Designing a minibinder against the sigma factor RpoE

The target is the ECF RNA polymerase sigma factor RpoE from Macrococcus.

Target sequence: MNDFDASIIRKIKHRNEHGIELLLKRYGGLIKSIAKHNLYLYETHIEECINDVLIAIWNNIDSYNPEKSSFKNWIGVITKYHAIDTLRKHSRYTYNQLDSAKNEGIKDKYEMYIDELWQELIEPLSSDDKEIMTRIFIEGYSPDEVAHSMNKNTSNIYNRISRAKEKIRKLKGDSL

Starting binder sequence: MGIKQEFKEKAEKLKEVIKKIREAKEKKTPEGKKEEEKLFKELDDVVIEMMNLIDKVYEIIFN

The two are predicted to dock like this:
Amino acid sequence: MNDFDASIIRKIKHRNEHGIELLLKRYGGLIKSIAKHNLYLYETHIEECINDVLIAIWNNIDSYNPEKSSFKNWIGVITKYHAIDTLRKHSRYTYNQLDSAKNEGIKDKYEMYIDELWQELIEPLSSDDKEIMTRIFIEGYSPDEVAHSMNKNTSNIYNRISRAKEKIRKLKGDSL
Amino acid sequence: MGIKQEFKEKAEKLKEVIKKIREAKEKKTPEGKKEEEKLFKELDDVVIEMMNLIDKVYEIIFN
């Protein structure tokens, strides 16, 4: 556990409100990112979810066990849990949003979001590597099929996938 | 296998559940209201499954 996380945890355990300020400075982006991605159709409820996460961390900090998980992972799990809880509290809102969007609108909204997320992730890659990654992971083609269509051997495709993932991890790893 | 096919399957299930909820609301009977409550739980489950597809996009890179 790094010194910064230890300081946040200690302050919250002693009910020092400055611990929440430090938490938000270090992990507010993570909390917001998880909440926004999971509550894409529930934008008016994202602030409620974030507030519930902060309350849950404050009330349950003594239950955090660094031997079981990192503080970052523990915060992420709490945030995911409260995103699901927010969804379940607002089932009628969910229905009204999806019913009013009409049938083609529903499909388009989710498809656009997933596509935008994928394009953002693969953005640093070459055009060929973008095509390889998209065909395999989004479209479900086998590495053999992709190798054949691009006049490459399958070993080359596997090597390019591995290098592409590593490049994305280096450029985006801390922001996720 | 691919994210696109999984999404299409969830999207079709979602449309089916929305239609069933609308039909249950139109019955205006105690049986219709009971079915409506069951279908809202099913709606939540399908939306949670679609949220989990978002996680799968990240898992491709980070797993």

All structures and binding effects here are model predictions, and experiments might show something different.

Trial 1 makes the changes Lys25→Pro and Ile48→Phe in the parent sequence, the best binder so far and initially the starting one. Lys25 lies against the target's Tyr95, near the like-charged Arg92, while Ile48 touches its Ile84 and Leu87. In this variant, predicted recognition of the target is poorer than in the parent. Pro25 makes no lasting contact, and Phe48 keeps only Ile84. Proline may strain the binder's first helix, or the ring may fit badly.

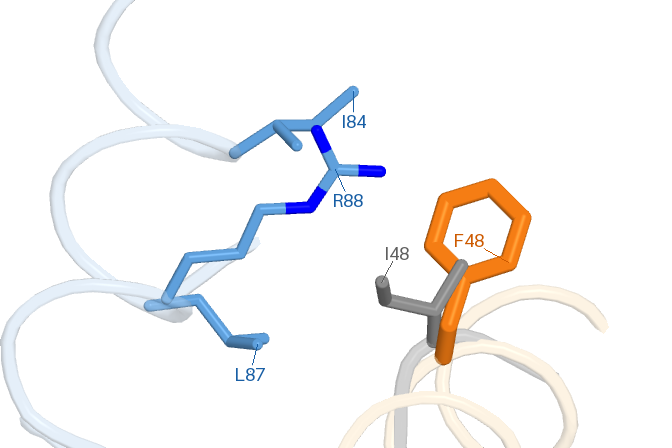
Ile48→Phe near the target's Ile84, Leu87 and Arg88, with the old side chain gray, the new one orange and target residues blue. Throughout, dashed lines are the polar contacts of just the one model drawn; a bond that most other predictions lack is treated as absent in the text.

Trial 2 combines Phe7→Arg, Met51→Glu and Ile61→Trp. Phe7 rests on the target's Lys107, Tyr110, Glu111 and Ile114, Met51 on its Asn38, and Ile61 on its Ile168. Given these changes, predicted binding drops sharply. The binder cannot be placed reliably, so its new contacts are unknown. Adding charges and bulk at nonpolar positions plausibly disrupts the fit.

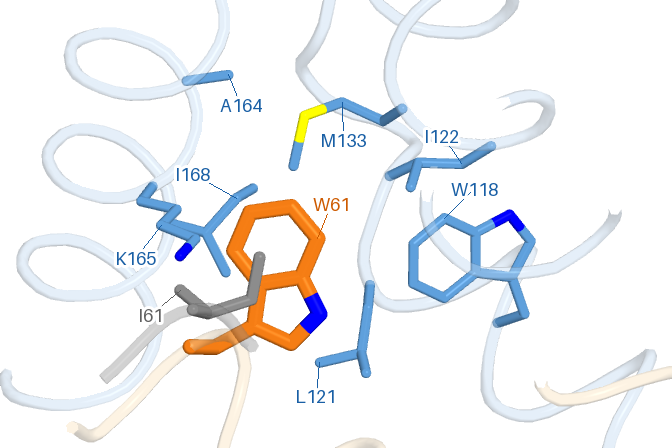
Ile61→Trp near the target's Trp118, Leu121 and Ile168.

Trial 3 tests Ile3→Met and Ile54→Leu. Ile3 forms backbone hydrogen bonds with the target's Phe137 and Ile138, and Ile54 touches its His37 and Tyr113. With both in place, the target is predicted to be engaged less well than by the parent. Those contacts survive and Leu54 also reaches the target's Ile114, so the contacts leave the decline unexplained.

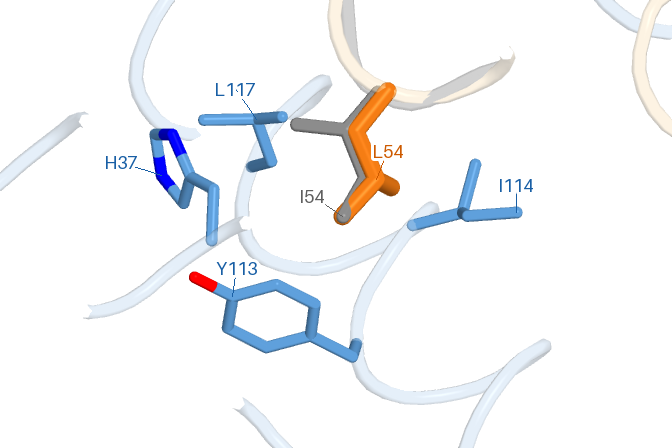
Ile54→Leu near the target's His37, Tyr113 and Ile114.

Trial 4 pairs Leu14→Val with Glu36→Trp. Leu14 touches the target's Leu98, and Glu36 forms a salt bridge with its Arg92. In this variant, computed recognition is poorer than in the parent. Neither replacement holds on to the target, probably because valine has less reach and tryptophan has no negative charge to offer arginine.

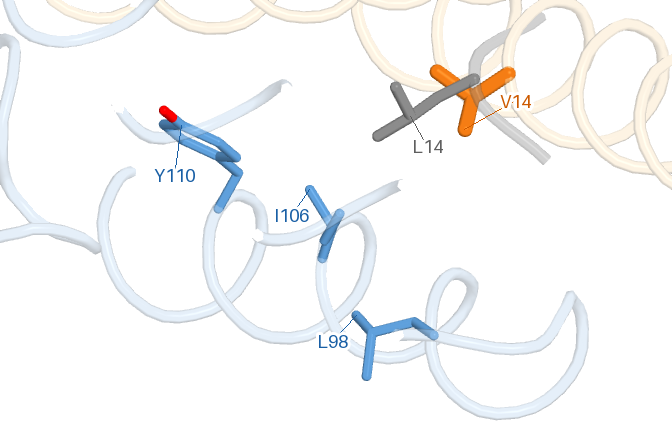
Leu14→Val near the target's Leu98, Ile106 and Tyr110.

Trial 5 introduces Phe40→Tyr and Tyr58→Gln. Phe40 covers the target's Ser91, Arg92 and Tyr95. Tyr58 hydrogen-bonds to the target's His37 and lies against its Leu117, Leu121 and Leu176. Predicted binding drops. Tyr40 leaves Ser91 and Tyr95 and bonds to the target's Asn96, while Gln58 only grazes Leu117 and Leu176. A polar glutamine seems a poor substitute for a ring among leucines.

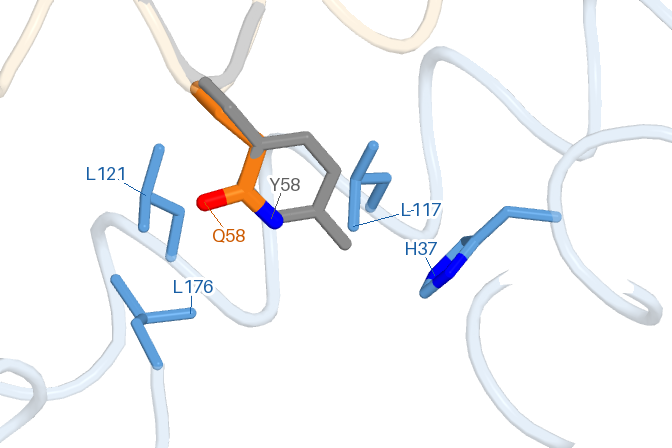
Tyr58→Gln near the target's His37, Leu117, Leu121 and Leu176.

Trial 6 tries Phe40→Leu and Ile60→Val. Phe40 spans the target's Ser91, Arg92 and Tyr95, and Ile60 sits against its Trp118 and Phe137. The model has this pair engaging the target less well than the parent does. Val60 keeps its partners, but Leu40 retains only Tyr95, suggesting that lost coverage at position 40 contributes.

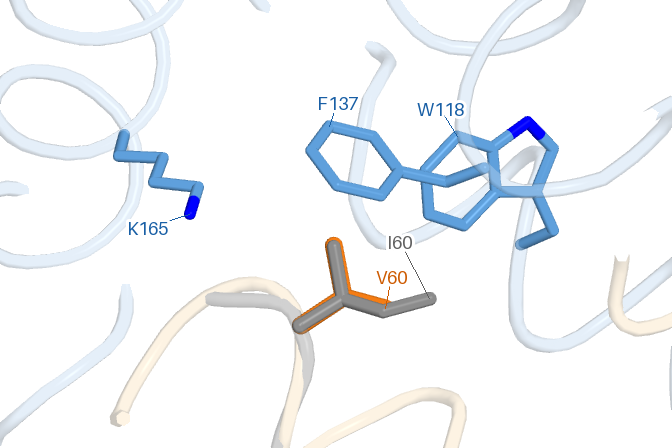
Ile60→Val near the target's Trp118, Phe137 and Lys165.

Trial 7 makes Arg22→Pro and Phe62→Ala. Arg22 forms a salt bridge with the target's Asp99, and Phe62 lies over its Arg169, Gly173 and Leu176. Predicted recognition is about equal to the parent's, and the parent is retained. Pro22 loses the bridge and Ala62 merely brushes Arg169. These contacts may be dispensable, or small shifts elsewhere may compensate.

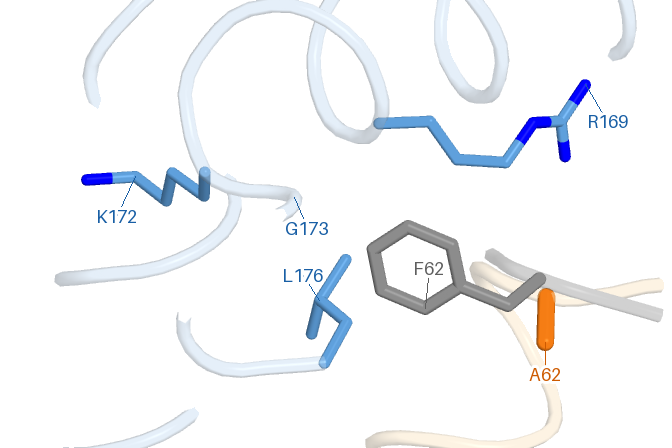
Phe62→Ala near the target's Arg169, Gly173 and Leu176.

Trial 8 combines Lys4→Arg, Lys15→Thr and Val47→Gln. Lys4 touches the target's Ile138 and bonds to its backbone, Lys15 touches its Asn103, and Val47 its Leu87. Predicted binding rises greatly, and this variant becomes the parent sequence. Arg4 adds salt bridges to the target's Asp115 and Glu139, Gln47 keeps Leu87 while hydrogen-bonding to the target's Tyr42, and Thr15 makes only faint contact. The new polar pairings are plausible causes, though no change can be credited alone.

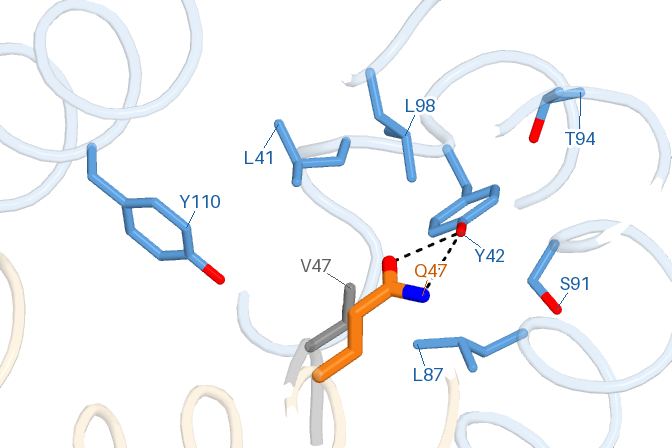
Val47→Gln near the target's Tyr42, Leu87 and Tyr110.

Trial 9 tests Arg22→Lys and Asn63→Asp. Arg22 now bonds to the target's Asn96 as well as Asp99, while the terminal Asn63 skims its Lys165 and Arg169. The target is predicted to be engaged about as well as by the parent, which stays. Both new residues touch the target only lightly, again suggesting that Arg22's bonds add little.

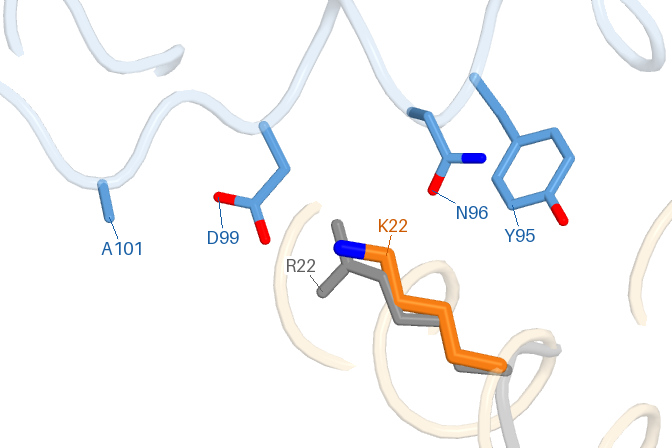
Arg22→Lys near the target's Tyr95, Asn96 and Asp99.

Trial 10 introduces Arg4→Phe, Phe40→Glu and Gln47→Val. Arg4 pairs with the target's Asp115 and Glu139, Phe40 rests on its Arg92 and Tyr95, and Gln47 bonds to its Tyr42. Computed recognition is far poorer than in the parent. Phe4 trades salt bridges for contacts that include the target's Ile114 and Trp118, Glu40 bridges to Arg92 but leaves Tyr95, and Val47 loses Tyr42. This fits a role for the polar pairings at positions 4 and 47, but losing the ring at 40 could matter as much.

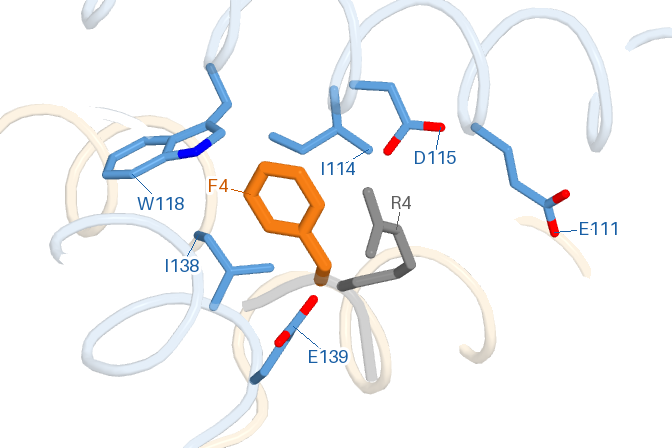
Arg4→Phe near the target's Ile114, Asp115, Trp118 and Glu139.

Trial 11 pairs Glu37→Ala with Phe40→Val. Glu37 forms a salt bridge with the target's Arg92, which Phe40 touches along with Tyr95. Given these changes, modelled binding drops. Ala37 makes no lasting contact and Val40 reaches only Tyr95. Arg92 thus loses both a countercharge and a ring to lie against, a likely cost.

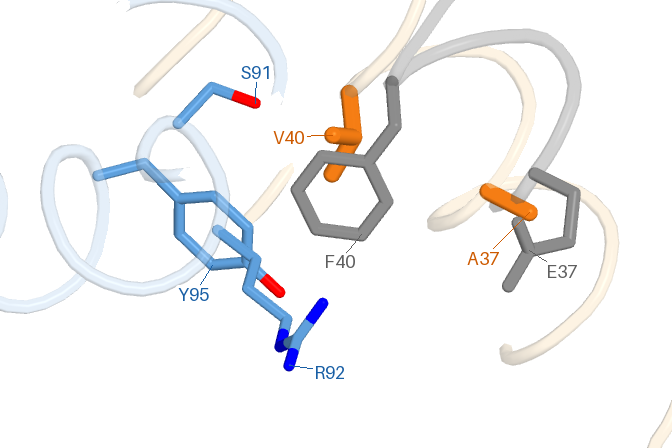
Phe40→Val and Glu37→Ala near the target's Ser91, Arg92 and Tyr95.

Trial 12 makes Met51→Ala, Asp55→Thr and Ile60→Arg. Met51 touches the target's Asn38, Ile84 and Leu87, Asp55 forms a salt bridge with its Lys80, and Ile60 meets its Trp118 and Phe137. The target is predicted to be engaged far less well than by the parent. Ala51 keeps only Asn38, Thr55 loses the bridge, and Arg60 leaves Trp118. Lost nonpolar contact and lost charge pairing probably add up.

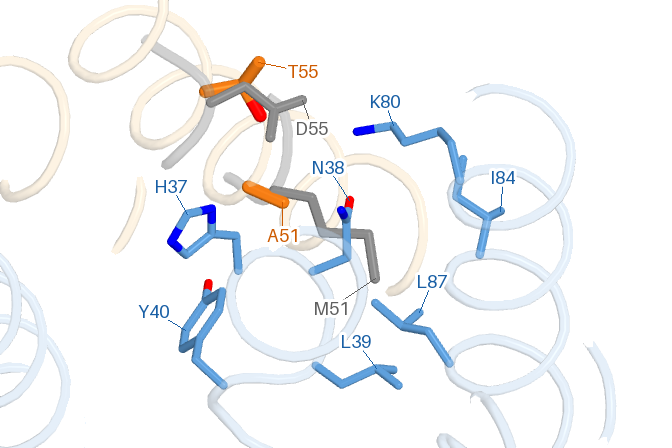
Met51→Ala and Asp55→Thr near the target's Asn38, Lys80, Ile84 and Leu87.

Trial 13 tries Ile21→Met, Asp44→Thr and Val57→Leu. Ile21 touches the target's Tyr95, and Val57 its Leu117 and Trp118. Asp44 lies against the target's Leu87 and Arg88 and hydrogen-bonds to its Ser91. Predicted recognition is poorer than in the parent. Met21 keeps Tyr95, Thr44 keeps the bond but loses Leu87, and Leu57 swaps Trp118 for the target's Ile114. Removing a negative charge beside Arg88 may contribute, as may the larger side chain at 57.

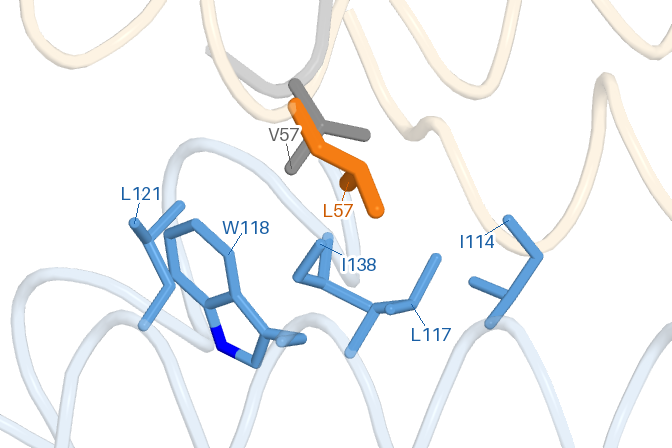
Val57→Leu near the target's Ile114, Leu117 and Trp118.

Trial 14 tests Lys8→Asn and Ile18→Thr. Lys8 just brushes the target's Glu111, and Ile18 touches its Leu98 and Asp99. Predicted binding rises, and this variant becomes the parent sequence. Asn8 makes no lasting contact, while Thr18 lies against the target's Tyr95 with a hydrogen bond involving the backbone. The binder's Leu14 also gains the target's Lys107, though Arg4 loses its bridge to Asp115. The first helix may be settling into a better position.

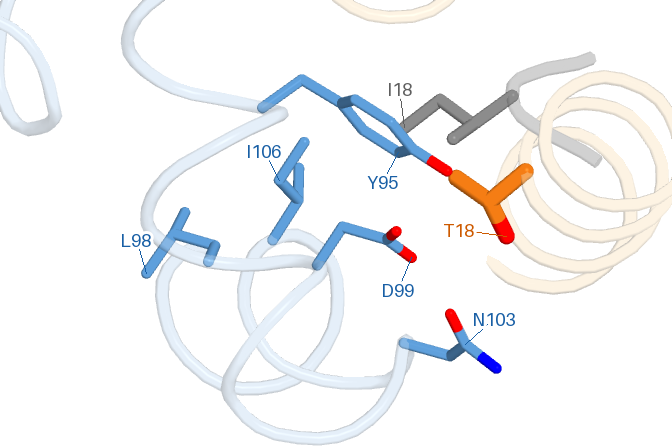
Ile18→Thr near the target's Tyr95, Leu98 and Asp99.

Trial 15 introduces Ala11→Thr and Thr18→Leu. Ala11 touches the target's Lys107, and Thr18 bonds to its Tyr95. With these in place, modelled engagement of the target is worse than the parent's. Thr11 keeps Lys107, and Leu18 touches Tyr95 and the target's Asn103 but lacks the hydrogen bond. Together with trial 14, this suggests that a small polar residue suits position 18, although it is never changed alone.

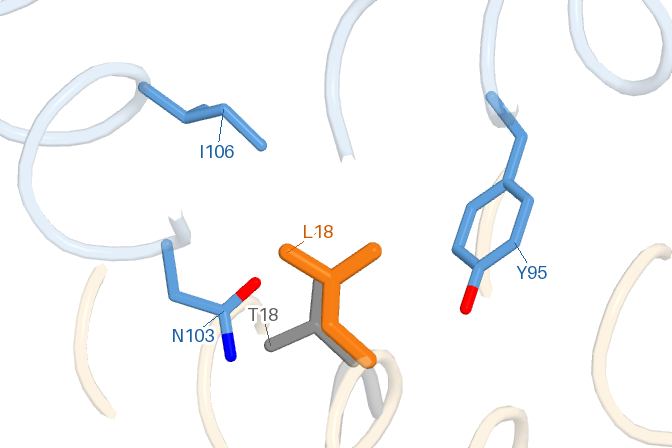
Thr18→Leu near the target's Tyr95, Asn103 and Ile106.

Trial 16 pairs Ile3→Leu with Ile54→Leu. Ile3 bonds through its backbone to the target's Phe137 and Ile138, and Ile54 now touches its His37, Tyr113 and Ile114. Predicted recognition is poorer than in the parent. Leu3 keeps its contacts, while Leu54 loses His37. Leu54 kept His37 in trial 3 and that variant also declined, so isoleucine's shape, at either position, may matter more than this contact.

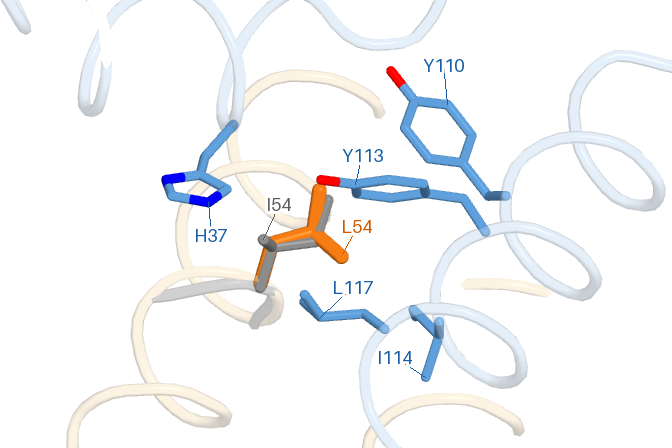
Ile54→Leu near the target's His37, Tyr113, Ile114 and Leu117.

Trial 17 combines Asn8→Arg, Phe40→Tyr and Leu43→Ala. Asn8 has no regular partner, Phe40 rests on the target's Arg92 and Tyr95, and Leu43 also touches Tyr95. Computed binding drops sharply. Yet Arg8 gains a salt bridge to the target's Glu111, Tyr40 keeps both partners, and Ala43 still meets Tyr95. The contacts explain little, though shrinking Leu43 may loosen the fit.

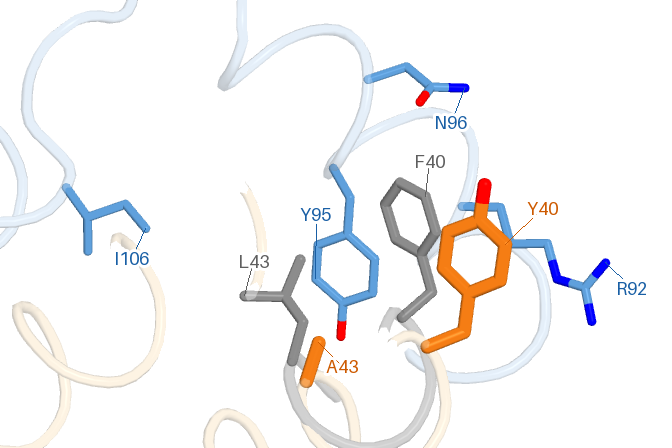
Phe40→Tyr and Leu43→Ala near the target's Arg92 and Tyr95.

Trial 18 makes Glu37→Arg, Phe40→Leu and Asp44→Met. Glu37 and Phe40 both meet the target's Arg92, and Asp44 bonds to its Ser91 beside Arg88. The target is predicted to be engaged far less well than by the parent. Arg37 makes no lasting contact, Leu40 keeps only the target's Tyr95, and Met44 only Arg88. Removing acids and adding a positive charge opposite these arginines is probably unfavorable.

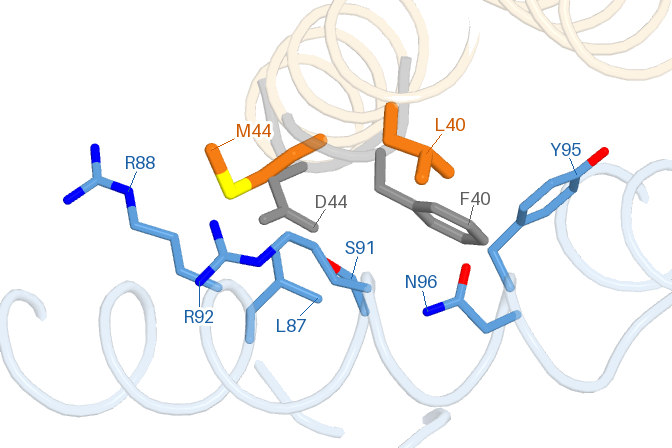
Asp44→Met and Phe40→Leu near the target's Arg88, Ser91, Arg92 and Tyr95.

Trial 19 tries Phe7→Pro, Lys25→Glu and Glu37→Ser. Phe7 lies against the target's Tyr110, Glu111 and Ile114, Lys25 bonds to its Asn96, and Glu37 pairs with its Arg92. Predicted recognition is far poorer than in the parent. Pro7 loses Glu111, and Ser37 loses Arg92, although Glu25 now bridges to it. The binder's Leu14 also leaves the target's Ile106 and Lys107, suggesting that proline disturbs the first helix.

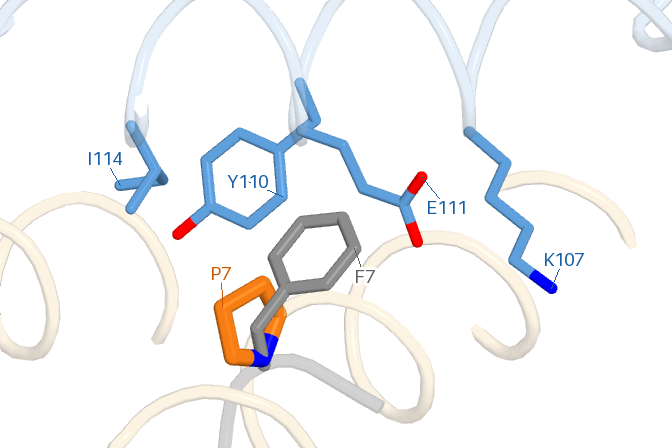
Phe7→Pro near the target's Lys107, Tyr110, Glu111 and Ile114.

The best design overall is that of trial 14, which carries Lys4→Arg, Lys8→Asn, Lys15→Thr, Ile18→Thr and Val47→Gln. It is predicted to bind far better than the starting binder, with a confidently modelled interface.

Final binder sequence: MGIRQEFNEKAEKLTEVTKKIREAKEKKTPEGKKEEEKLFKELDDVQIEMMNLIDKVYEIIFN

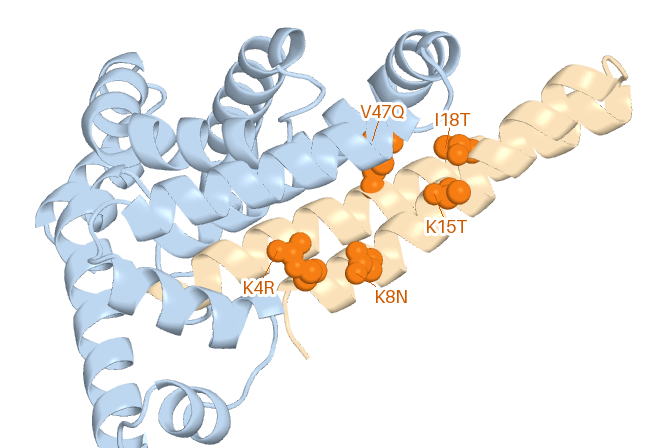
The final complex, with the target pale blue, the binder pale orange and side chains that differ from the start as orange spheres.

Every trial changes several residues, so preferences at single positions remain inferences. The predictions favor a binder whose second helix carries much of the interface. That means Phe40 against the target's Arg92 and Tyr95, and nonpolar Ile48 and Met51 near its Ile84. Further along, Ile54, Val57, Tyr58, Ile60 and Ile61 cover the largely nonpolar surface around the target's Tyr113, Leu117, Trp118 and Ile168. Acids at binder positions 36, 37, 44 and 55 face the target's Arg92, Arg88 and Lys80, and Gln47 offers hydrogen bonds to its Tyr42 and Tyr110.

On the first helix, the predictions favor Ile3 and Arg4 beside the target's Ile138, an aromatic Phe7 over its Tyr110 and Ile114, and a small polar Thr18 at its Tyr95. Binder positions 22, 62 and 63 appear more tolerant. The predictions weigh against replacing Phe40, stripping the acids, putting charges at the nonpolar positions, or placing proline at 7 or 25. Even swapping isoleucine for leucine may carry a cost, and a new salt bridge does not guarantee better predicted binding.